Target, an archaeal HEPN domain-containing protein: MGFLDMFKRREEEPDNSALHSMKSSIKNAHTYISKFLDGTKEFQAARRHEEQYNNIKQRLVEMKIFLVEANTLVDKKIKNDITYQSDRLKNTEQLKKAIEMIIKELRDDNSEKDSGVIKFLETEMWNDDRKKRGFPTPQNHELLIHSLDDARVALKDLSFNLDGYNLQTTNPA

Starting design, a 66-residue minibinder: SLSNLEADRIIYALYKGALFTARFFARKNGKMSPEKRKILEELEKSLEEFKKYIEKMKAERRRRRR

This is the structural model for those sequences.
Amino acid sequence: MGFLDMFKRREEEPDNSALHSMKSSIKNAHTYISKFLDGTKEFQAARRHEEQYNNIKQRLVEMKIFLVEANTLVDKKIKNDITYQSDRLKNTEQLKKAIEMIIKELRDDNSEKDSGVIKFLETEMWNDDRKKRGFPTPQNHELLIHSLDDARVALKDLSFNLDGYNLQTTNPA
Amino acid sequence: SLSNLEADRIIYALYKGALFTARFFARKNGKMSPEKRKILEELEKSLEEFKKYIEKMKAERRRRRR
């Protein structure tokens, strides 16, 4: 058992631990999305994929923008004396619904027919666009796709950390 | 209190951004299932109510300073 675990359990103040966890999740998601966007900066999709690929990039850019805004807000010091409020719990659940929708659109683990963004990039674009259009090497392509999956995992972590933040802010006992 | 408002503003910023992003992702190639569209519309309505709540809390903060 770690020395710090004993002290943190006794003195847990929600504003330090929960905010750091949320910030880490937001930062990781931003980092992994940025890796994909930077790594594919020069790539031009084949004509039949051009619209879909540009749409995917636009969606990722919008996600990056909102992550920057959220990171800025979390960087401010926030005292944790928030009492339990039903409206905030409802809004946190609605936020988690939106996040889960993003996660499923990237990759739907529970669907036998996964038509998500990651599947499209792995199969349709790889099969049609590799080698002919300055497409990344097989290894680099795999790393960029993995970066999107890492962003998906970071969003799952954010959803989980929202529960921790909410519990620490609404029930500080 | 002031800390409640700041926490609510963080959740609002994340909600606004996540909903906007989810809407883009759900509309793949201009297509969106009726189920997804209904969910997004409910989330949009809920976000507007949340915005009104934030405005109300800001007004309460100003009154307490008097």
């Amino acid at each position: 058992m770690g020395f710090l675990d004993m002290f943190k359990r006794r003195e847990e103040e929600p504003d330090n631990s929960a905010l750091h966890s949320m910030k880490s999740s937001i930062k990781n998601a931003h980092t992994y999305i940025s890796k994909f966007l930077d790594g594919t900066k020069e790539f031009q999709a084949a004509r039949r994929h051009e619209e879909q690929y540009n749409n995917i990039k636009q969606r990722l850019v919008e996600m990056k923008i909102f992550l920057v805004e959220a990171n800025t807000l979390v960087d401010k010091k926030i005292k944790n004396d928030i009492t339990y409020q039903s409206d905030r719990l409802k809004n946190t659940e609605q936020l988690k619904k939106a996040i889960e929708m993003i996660i499923k659109e990237l990759r739907d683990d529970n669907s036998e027919k996964d038509s998500g963004v990651i599947k499209f990039l792995e199969t349709e674009m790889w099969n049609d666009d590799r080698k002919k259009r300055g497409f990344p090497t097989p290894q680099n392509h795999e790393l960029l796709i993995h970066s999107l999956d890492d962003a998906r995992v970071a969003l799952k972590d954010l959803s989980f950390n929202l529960d921790g933040y909410n519990l620490q802010t609404t029930n500080p006992a | 209190s002031l800390s409640n408002l700041e926490a609510d503003r963080i959740i609002y910023a994340l909600y606004k951004g996540a909903l906007f992003t989810a809407r883009f992702f759900a509309r793949k190639n201009g297509k969106m299932s009726p189920e997804k569209r209904k969910i997004l519309e409910e989330l949009e309505k809920s976000l507007e109510e949340f915005k009104k709540y934030i405005e109300k809390m800001k007004a309460e903060r100003r009154r307490r300073r008097r």

The site was a largely helical face of the target. The binder's first helix lay along hydrophobic target residues, including Met63, Phe66, Leu73, Leu95 and Ile102, and ended near target Arg59. Its second helix covered the target stretch from Lys90 to Glu105. All structures and outcomes were computed rather than measured, with each change judged by how a structure prediction model rated the interface. Each step mutated the binder and was compared with the baseline, the best design up to that point.

Step 1 was Leu43→Asp + Phe50→Trp, both in the second helix. Leu43 had packed on target Gln94, Lys97 and Ala98, and Phe50 on target Asn91. The predicted effect was negative, and the pair was dropped. The model could not place the binder reliably. Burying a carboxylate may have been costly, although the bulkier tryptophan could also have been responsible.

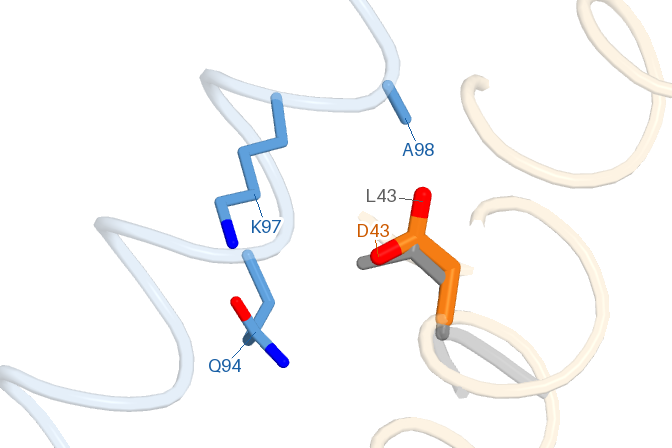
Leu43→Asp laid onto the earlier pose near target Gln94, Lys97 and Ala98, with the old side chain gray, the new one orange and target residues blue. Dashes in these pictures mark polar contacts in a single prediction; the description keeps to bonds found in a majority of the models.

Step 2 introduced Ile10→Val + Phe20→Trp into the first helix, where Ile10 rested on target Leu73 and Phe20 only grazed target Glu62. The variant scored above the start and became the baseline. Val10 kept Leu73, while Trp20 packed on target Arg59 and Glu62. The larger ring plausibly covered the aliphatic parts of these charged side chains, though neither mutation was isolated.

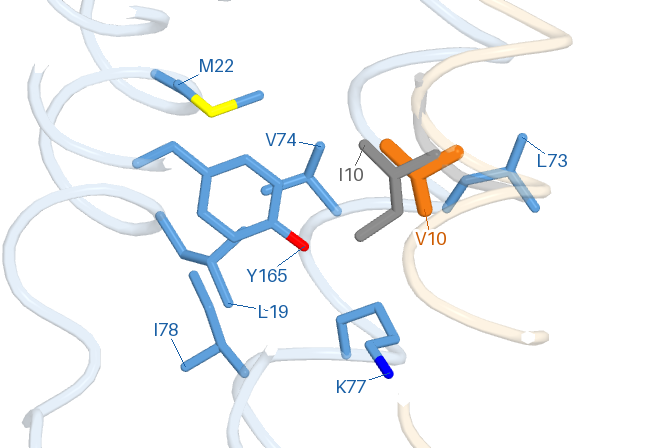
Ile10→Val, with target Leu73, Val74 and Lys77.

Step 3, Thr21→Leu, replaced a first-helix residue that touched target Met63 and Ile102. The predicted effect was positive, and the leucine was kept. It retained both partners and added target Glu62 and Phe66. A longer side chain without a hydroxyl probably filled this hydrophobic patch better, and leucine also suits a helix better than threonine.

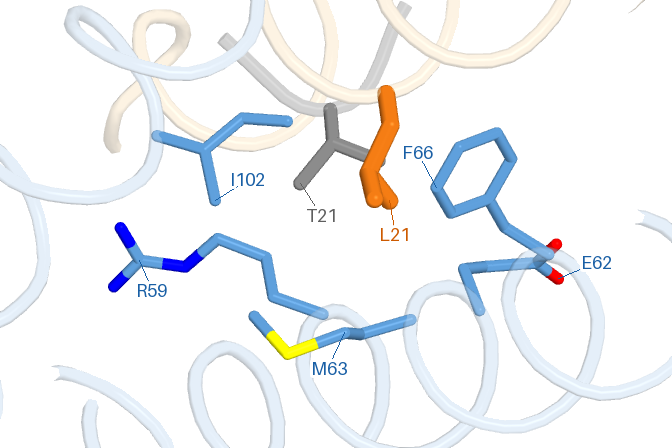
Thr21→Leu, with target Glu62, Met63, Phe66 and Ile102.

Step 4 combined Phe25→Gln + Leu43→Ile. Phe25, at the end of the first helix, packed on target Arg59, Met63, Glu105 and Leu106 and made a backbone hydrogen bond to Arg59. Leu43 still lay against target Gln94, Lys97 and Ala98. This design scored far below the baseline and was discarded. The binder moved elsewhere, with Gln25 at target Tyr32 and Asp150 and Ile43 near target Leu143, suggesting that the original site had lost a hydrophobic anchor.

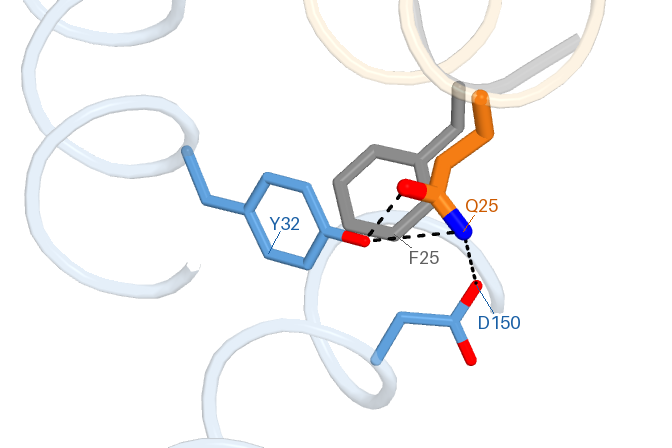
Phe25→Gln, with the old binder laid onto the new pose near target Tyr32 and Asp150.

Step 5 was Glu6→Trp + Ile11→Tyr, early in the first helix. Glu6 formed a salt bridge with target Lys77, and Ile11 packed on target Asn91 and Leu95. The predicted effect was strongly negative, so neither was retained. Trp6 lay against target Lys76 and Lys77, and Tyr11 shifted to target Leu162 and Tyr165. The new aromatic contacts apparently did not make up for the salt bridge and the packing on Leu95.

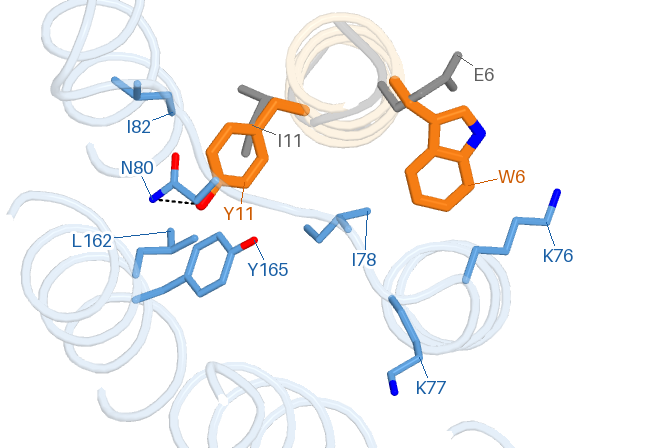
Glu6→Trp + Ile11→Tyr, with target Lys76, Lys77, Leu162 and Tyr165.

Step 6 made Leu14→His + Ile39→Leu, one in each helix. Leu14 sat against target Ala70 and Leu95, and Ile39 against target Met101. The variant fell far below the baseline and was rejected. No dependable pose emerged. A polar ring in a nonpolar pocket seemed a likelier cause than the conservative exchange at position 39.

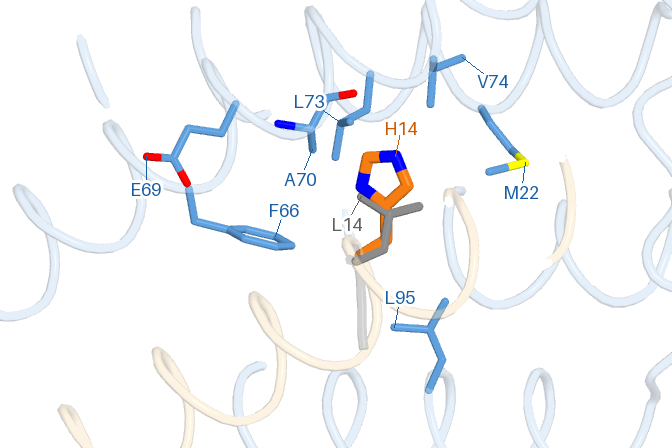
Leu14→His laid onto the earlier pose near target Ala70, Leu73 and Leu95.

In step 7, Ser3→Val + Ile11→Val, the serine had only brushed target Asp81, whereas the isoleucine contacted target Asn91 and Leu95. The predicted effect was negative, leaving the baseline in place. Val3 found no steady partner, and Val11 touched target Arg88 and Asn91 but not Leu95. Valine may have been too short to reach that leucine.

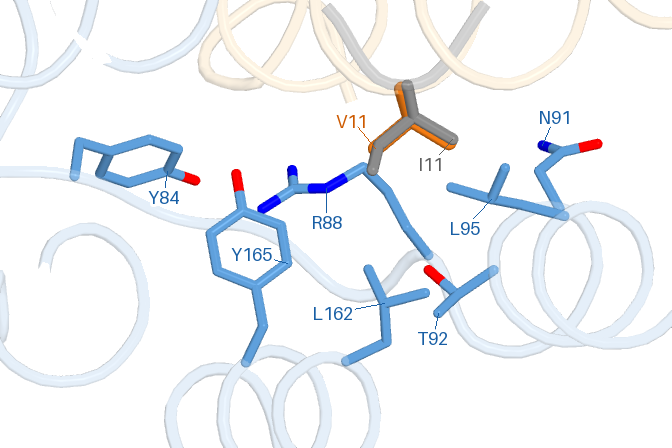
Ile11→Val, with target Arg88, Asn91 and Leu95.

Step 8 paired Ser3→Glu + Phe25→His, altering the serine near target Asp81 and the ring held by target Arg59, Met63, Glu105 and Leu106. It scored far below the baseline and was set aside. The binder's position became uncertain. Histidine may have been too polar for this pocket, although the added negative charge could have contributed.

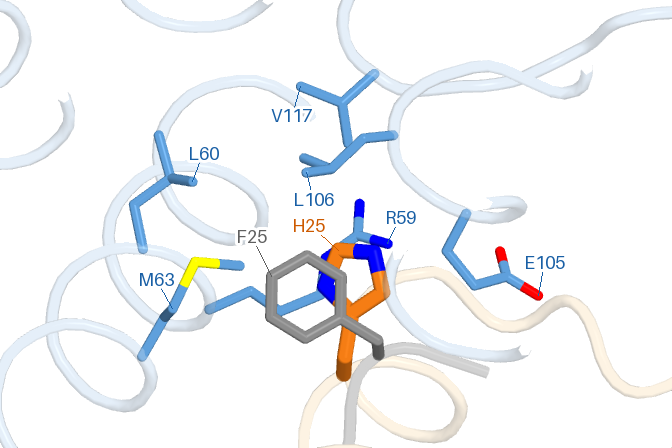
Phe25→His laid onto the earlier pose near target Arg59, Met63, Glu105 and Leu106.

Step 9, Asn4→Asp, changed a residue near the binder's amino terminus that lightly touched target Gln85 and Arg88. The predicted effect was negative, and asparagine stayed. Asp4 made equally faint contacts with target Tyr84 and Gln85, which did not explain the result.

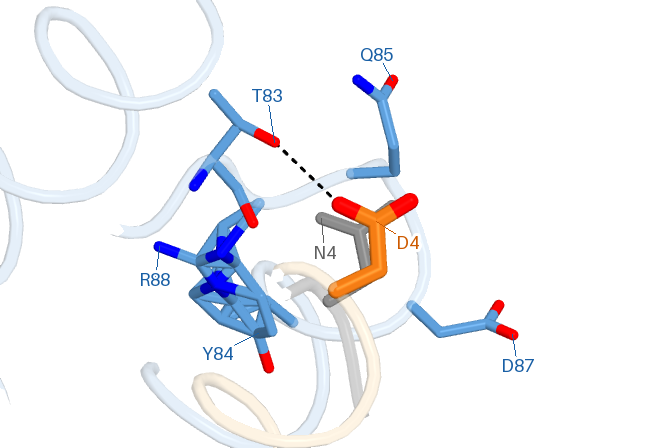
Asn4→Asp, with target Tyr84, Gln85, Asp87 and Arg88.

Step 10 was Leu21→Lys + Phe25→Gln. These residues, a helical turn apart, together covered target Met63, Phe66, Ile102 and Leu106, among others. The design scored far below the baseline and was dropped. The binder again relocated, with both new residues on target Tyr32 and Lys21 forming a salt bridge with target Asp150. Polar side chains presumably could not hold the original hydrophobic patch.

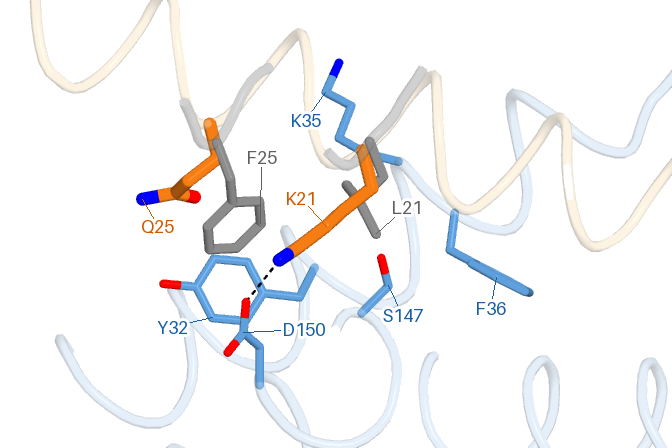
Leu21→Lys + Phe25→Gln, with the old binder laid onto the new pose near target Tyr32, Lys35 and Asp150.

Step 11 applied Trp20→Phe + Ala22→Met, where Trp20 packed on target Glu62 and Ala22 on target Ile102. The predicted effect was strongly negative, and both were discarded. Phe20 scarcely reached Glu62. Met22 contacted target Ala98, Met101 and Ile102, but binder Leu40 lost Met101 and binder Lys28 lost its hydrogen bond to the backbone of target Ser115. The methionine may have crowded a close-fitting spot, compounding the loss of the larger ring.

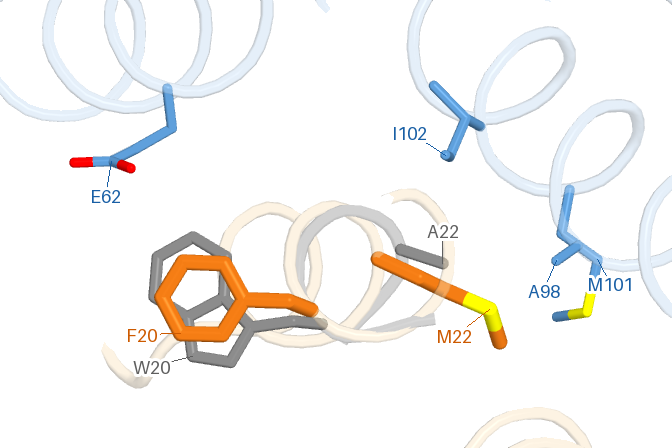
Trp20→Phe + Ala22→Met, with target Glu62, Ala98, Met101 and Ile102.

Step 12, Leu21→Val + Phe25→Tyr, returned to the two residues flanking target Met63. The variant scored far below the baseline and was not kept. It had no well-defined pose. Valine might have left a gap, or the tyrosine hydroxyl might have been buried without a partner.

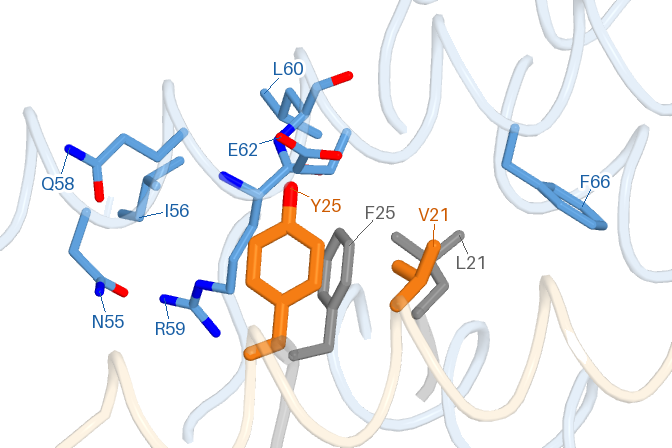
Leu21→Val + Phe25→Tyr laid onto the earlier pose near target Arg59, Leu60, Glu62 and Phe66.

Step 13 was Phe25→Met + Tyr53→Glu. Phe25 occupied its pocket between target Arg59, Met63, Glu105 and Leu106, while Tyr53, in the second helix, had no consistent target contact. The predicted effect was positive, and this became the baseline. Met25 packed on Arg59, Met63 and Glu105, and Glu53 hydrogen-bonded to target Asn91. Flexible, nonpolar methionine appeared to suit the pocket, though the gain could have come from either mutation.

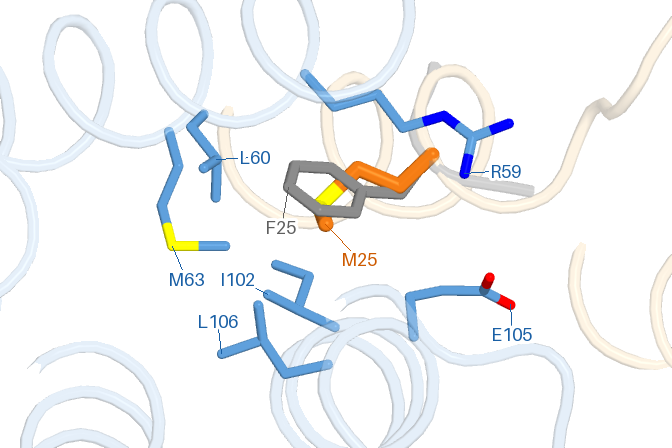
Phe25→Met, with target Arg59, Met63, Glu105 and Leu106.

Step 14, Ile39→Glu, altered a residue resting on target Met101. The variant scored about level with the baseline, which was retained. Glu39 still packed on Met101, and binder Glu49 gained a salt bridge with target Lys90. Position 39 was probably exposed enough for the carboxylate to remain in water.

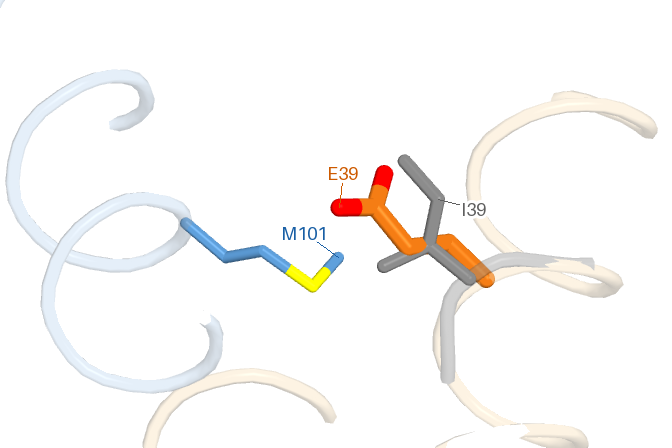
Ile39→Glu, with target Met101.

Step 15 joined Leu2→Asn + Leu43→Phe. Leu2 had no steady partner, and Leu43 packed on target Gln94, Lys97 and Ala98. The predicted effect was negative, so the pair was rejected. Asn2 also found no partner, and Phe43 lost Gln94. Binder Ile39 left target Met101 and binder Lys28 lost a salt bridge with target Glu105, suggesting that the ring disturbed the surrounding fit.

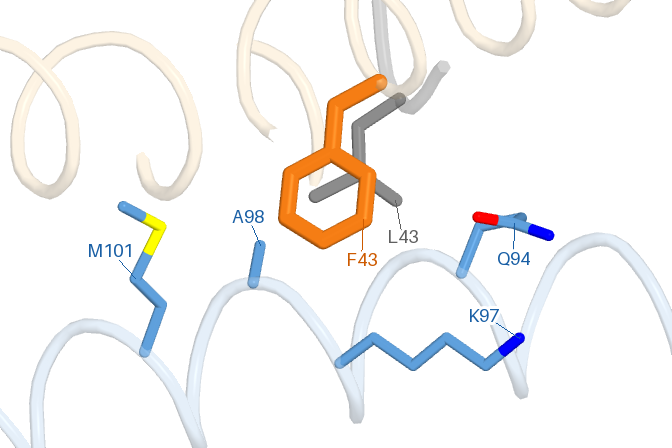
Leu43→Phe, with target Gln94, Lys97, Ala98 and Met101.

Step 16, Leu14→Val, shortened a side chain nestled among target Ala70, Leu73 and Leu95. It scored far below the baseline, and leucine was kept. The model no longer settled on a pose. Since valine is also nonpolar, this pocket probably required leucine's reach and shape as well as its hydrophobicity.

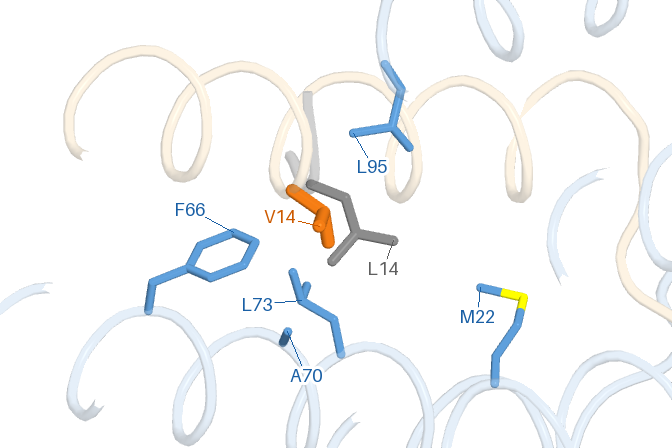
Leu14→Val laid onto the earlier pose near target Ala70, Leu73 and Leu95.

Step 17 was Glu6→Tyr + Lys28→Tyr. Glu6 paired with target Lys77. Lys28, in the binder's loop, lay close to the like-charged target Arg59 but formed a salt bridge with target Glu105 and hydrogen bonds with target Ser115. The predicted effect was negative, and the baseline stood. Tyr6 made no lasting contact, while Tyr28 turned toward target Gln52, Asn55 and Arg59. Losing both salt bridges probably outweighed any relief of repulsion.

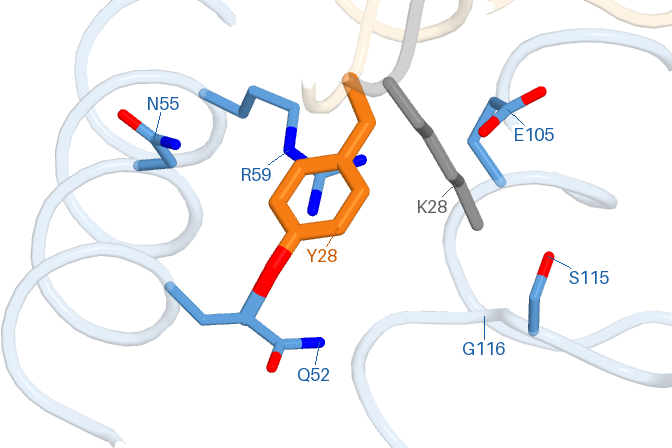
Lys28→Tyr, with target Gln52, Asn55, Arg59, Glu105 and Ser115.

Step 18 introduced Val10→Phe + Phe50→Tyr. Val10 by then packed only on target Lys77, and Phe50 on target Asn91. The variant scored above the baseline and replaced it. Phe10 reached target Leu19, Met22, Leu73, Val74, Lys77 and Tyr165, whereas Tyr50 simply kept Asn91, and binder Glu53 lost its hydrogen bond there. Filling a hydrophobic pocket left open by valine was the likeliest explanation, though not isolated.

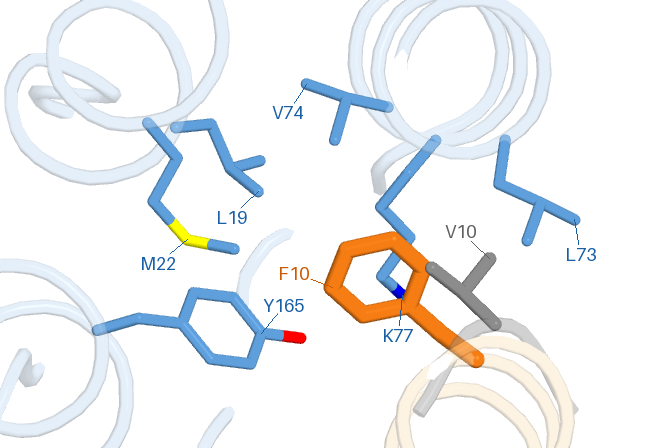
Val10→Phe, with target Leu19, Met22, Leu73, Val74, Lys77 and Tyr165.

Step 19 was Phe10→Tyr + Ala26→Arg. Phe10 filled the pocket just described, and Ala26, closing the first helix, only skimmed target Glu105. The predicted effect was strongly negative, and neither was adopted. The binder could not be placed with confidence. A buried hydroxyl at position 10 was a plausible cause, as was crowding by the arginine.

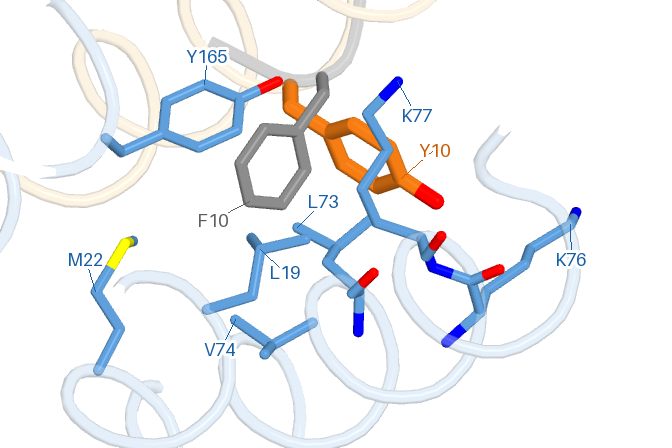
Phe10→Tyr laid onto the earlier pose near target Leu19, Met22, Leu73 and Val74.

The best design overall came from step 18. It scored far above the start, had a confidently predicted interface, and carried the net changes Ile10→Phe + Phe20→Trp + Thr21→Leu + Phe25→Met + Phe50→Tyr + Tyr53→Glu.

Final design: SLSNLEADRFIYALYKGALWLARFMARKNGKMSPEKRKILEELEKSLEEYKKEIEKMKAERRRRRR

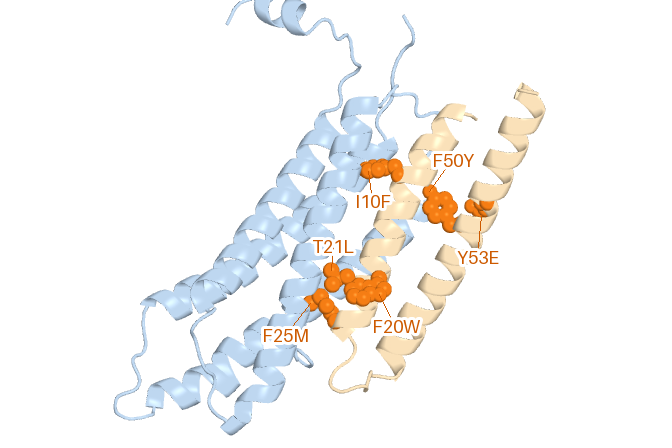
The final complex, with the target pale blue, the binder pale orange and side chains that differ from the start as orange spheres.

For this target, the predictions favored a row of well-fitted nonpolar side chains along the binder's first helix: phenylalanine at 10 in the pocket by target Leu19 and Val74, isoleucine at 11 and leucine at 14 against target Leu95, leucine at 21 between target Phe66 and Ile102, and methionine or phenylalanine at 25 beside target Met63. Single mutations supported the two leucines directly, while the other preferences rested on paired changes. Around this core, favored designs had tryptophan at 20 over target Glu62, alanines at 22 and 26, leucine at 43 over target Ala98, and Glu6 and Lys28 available for polar contacts. Position 39 tolerated a charge. The predictions argued against polar or charged groups, including a tyrosine hydroxyl, at the core positions, against shortening 11, 14 or 21 to valine, and against extra bulk at 22 or 43.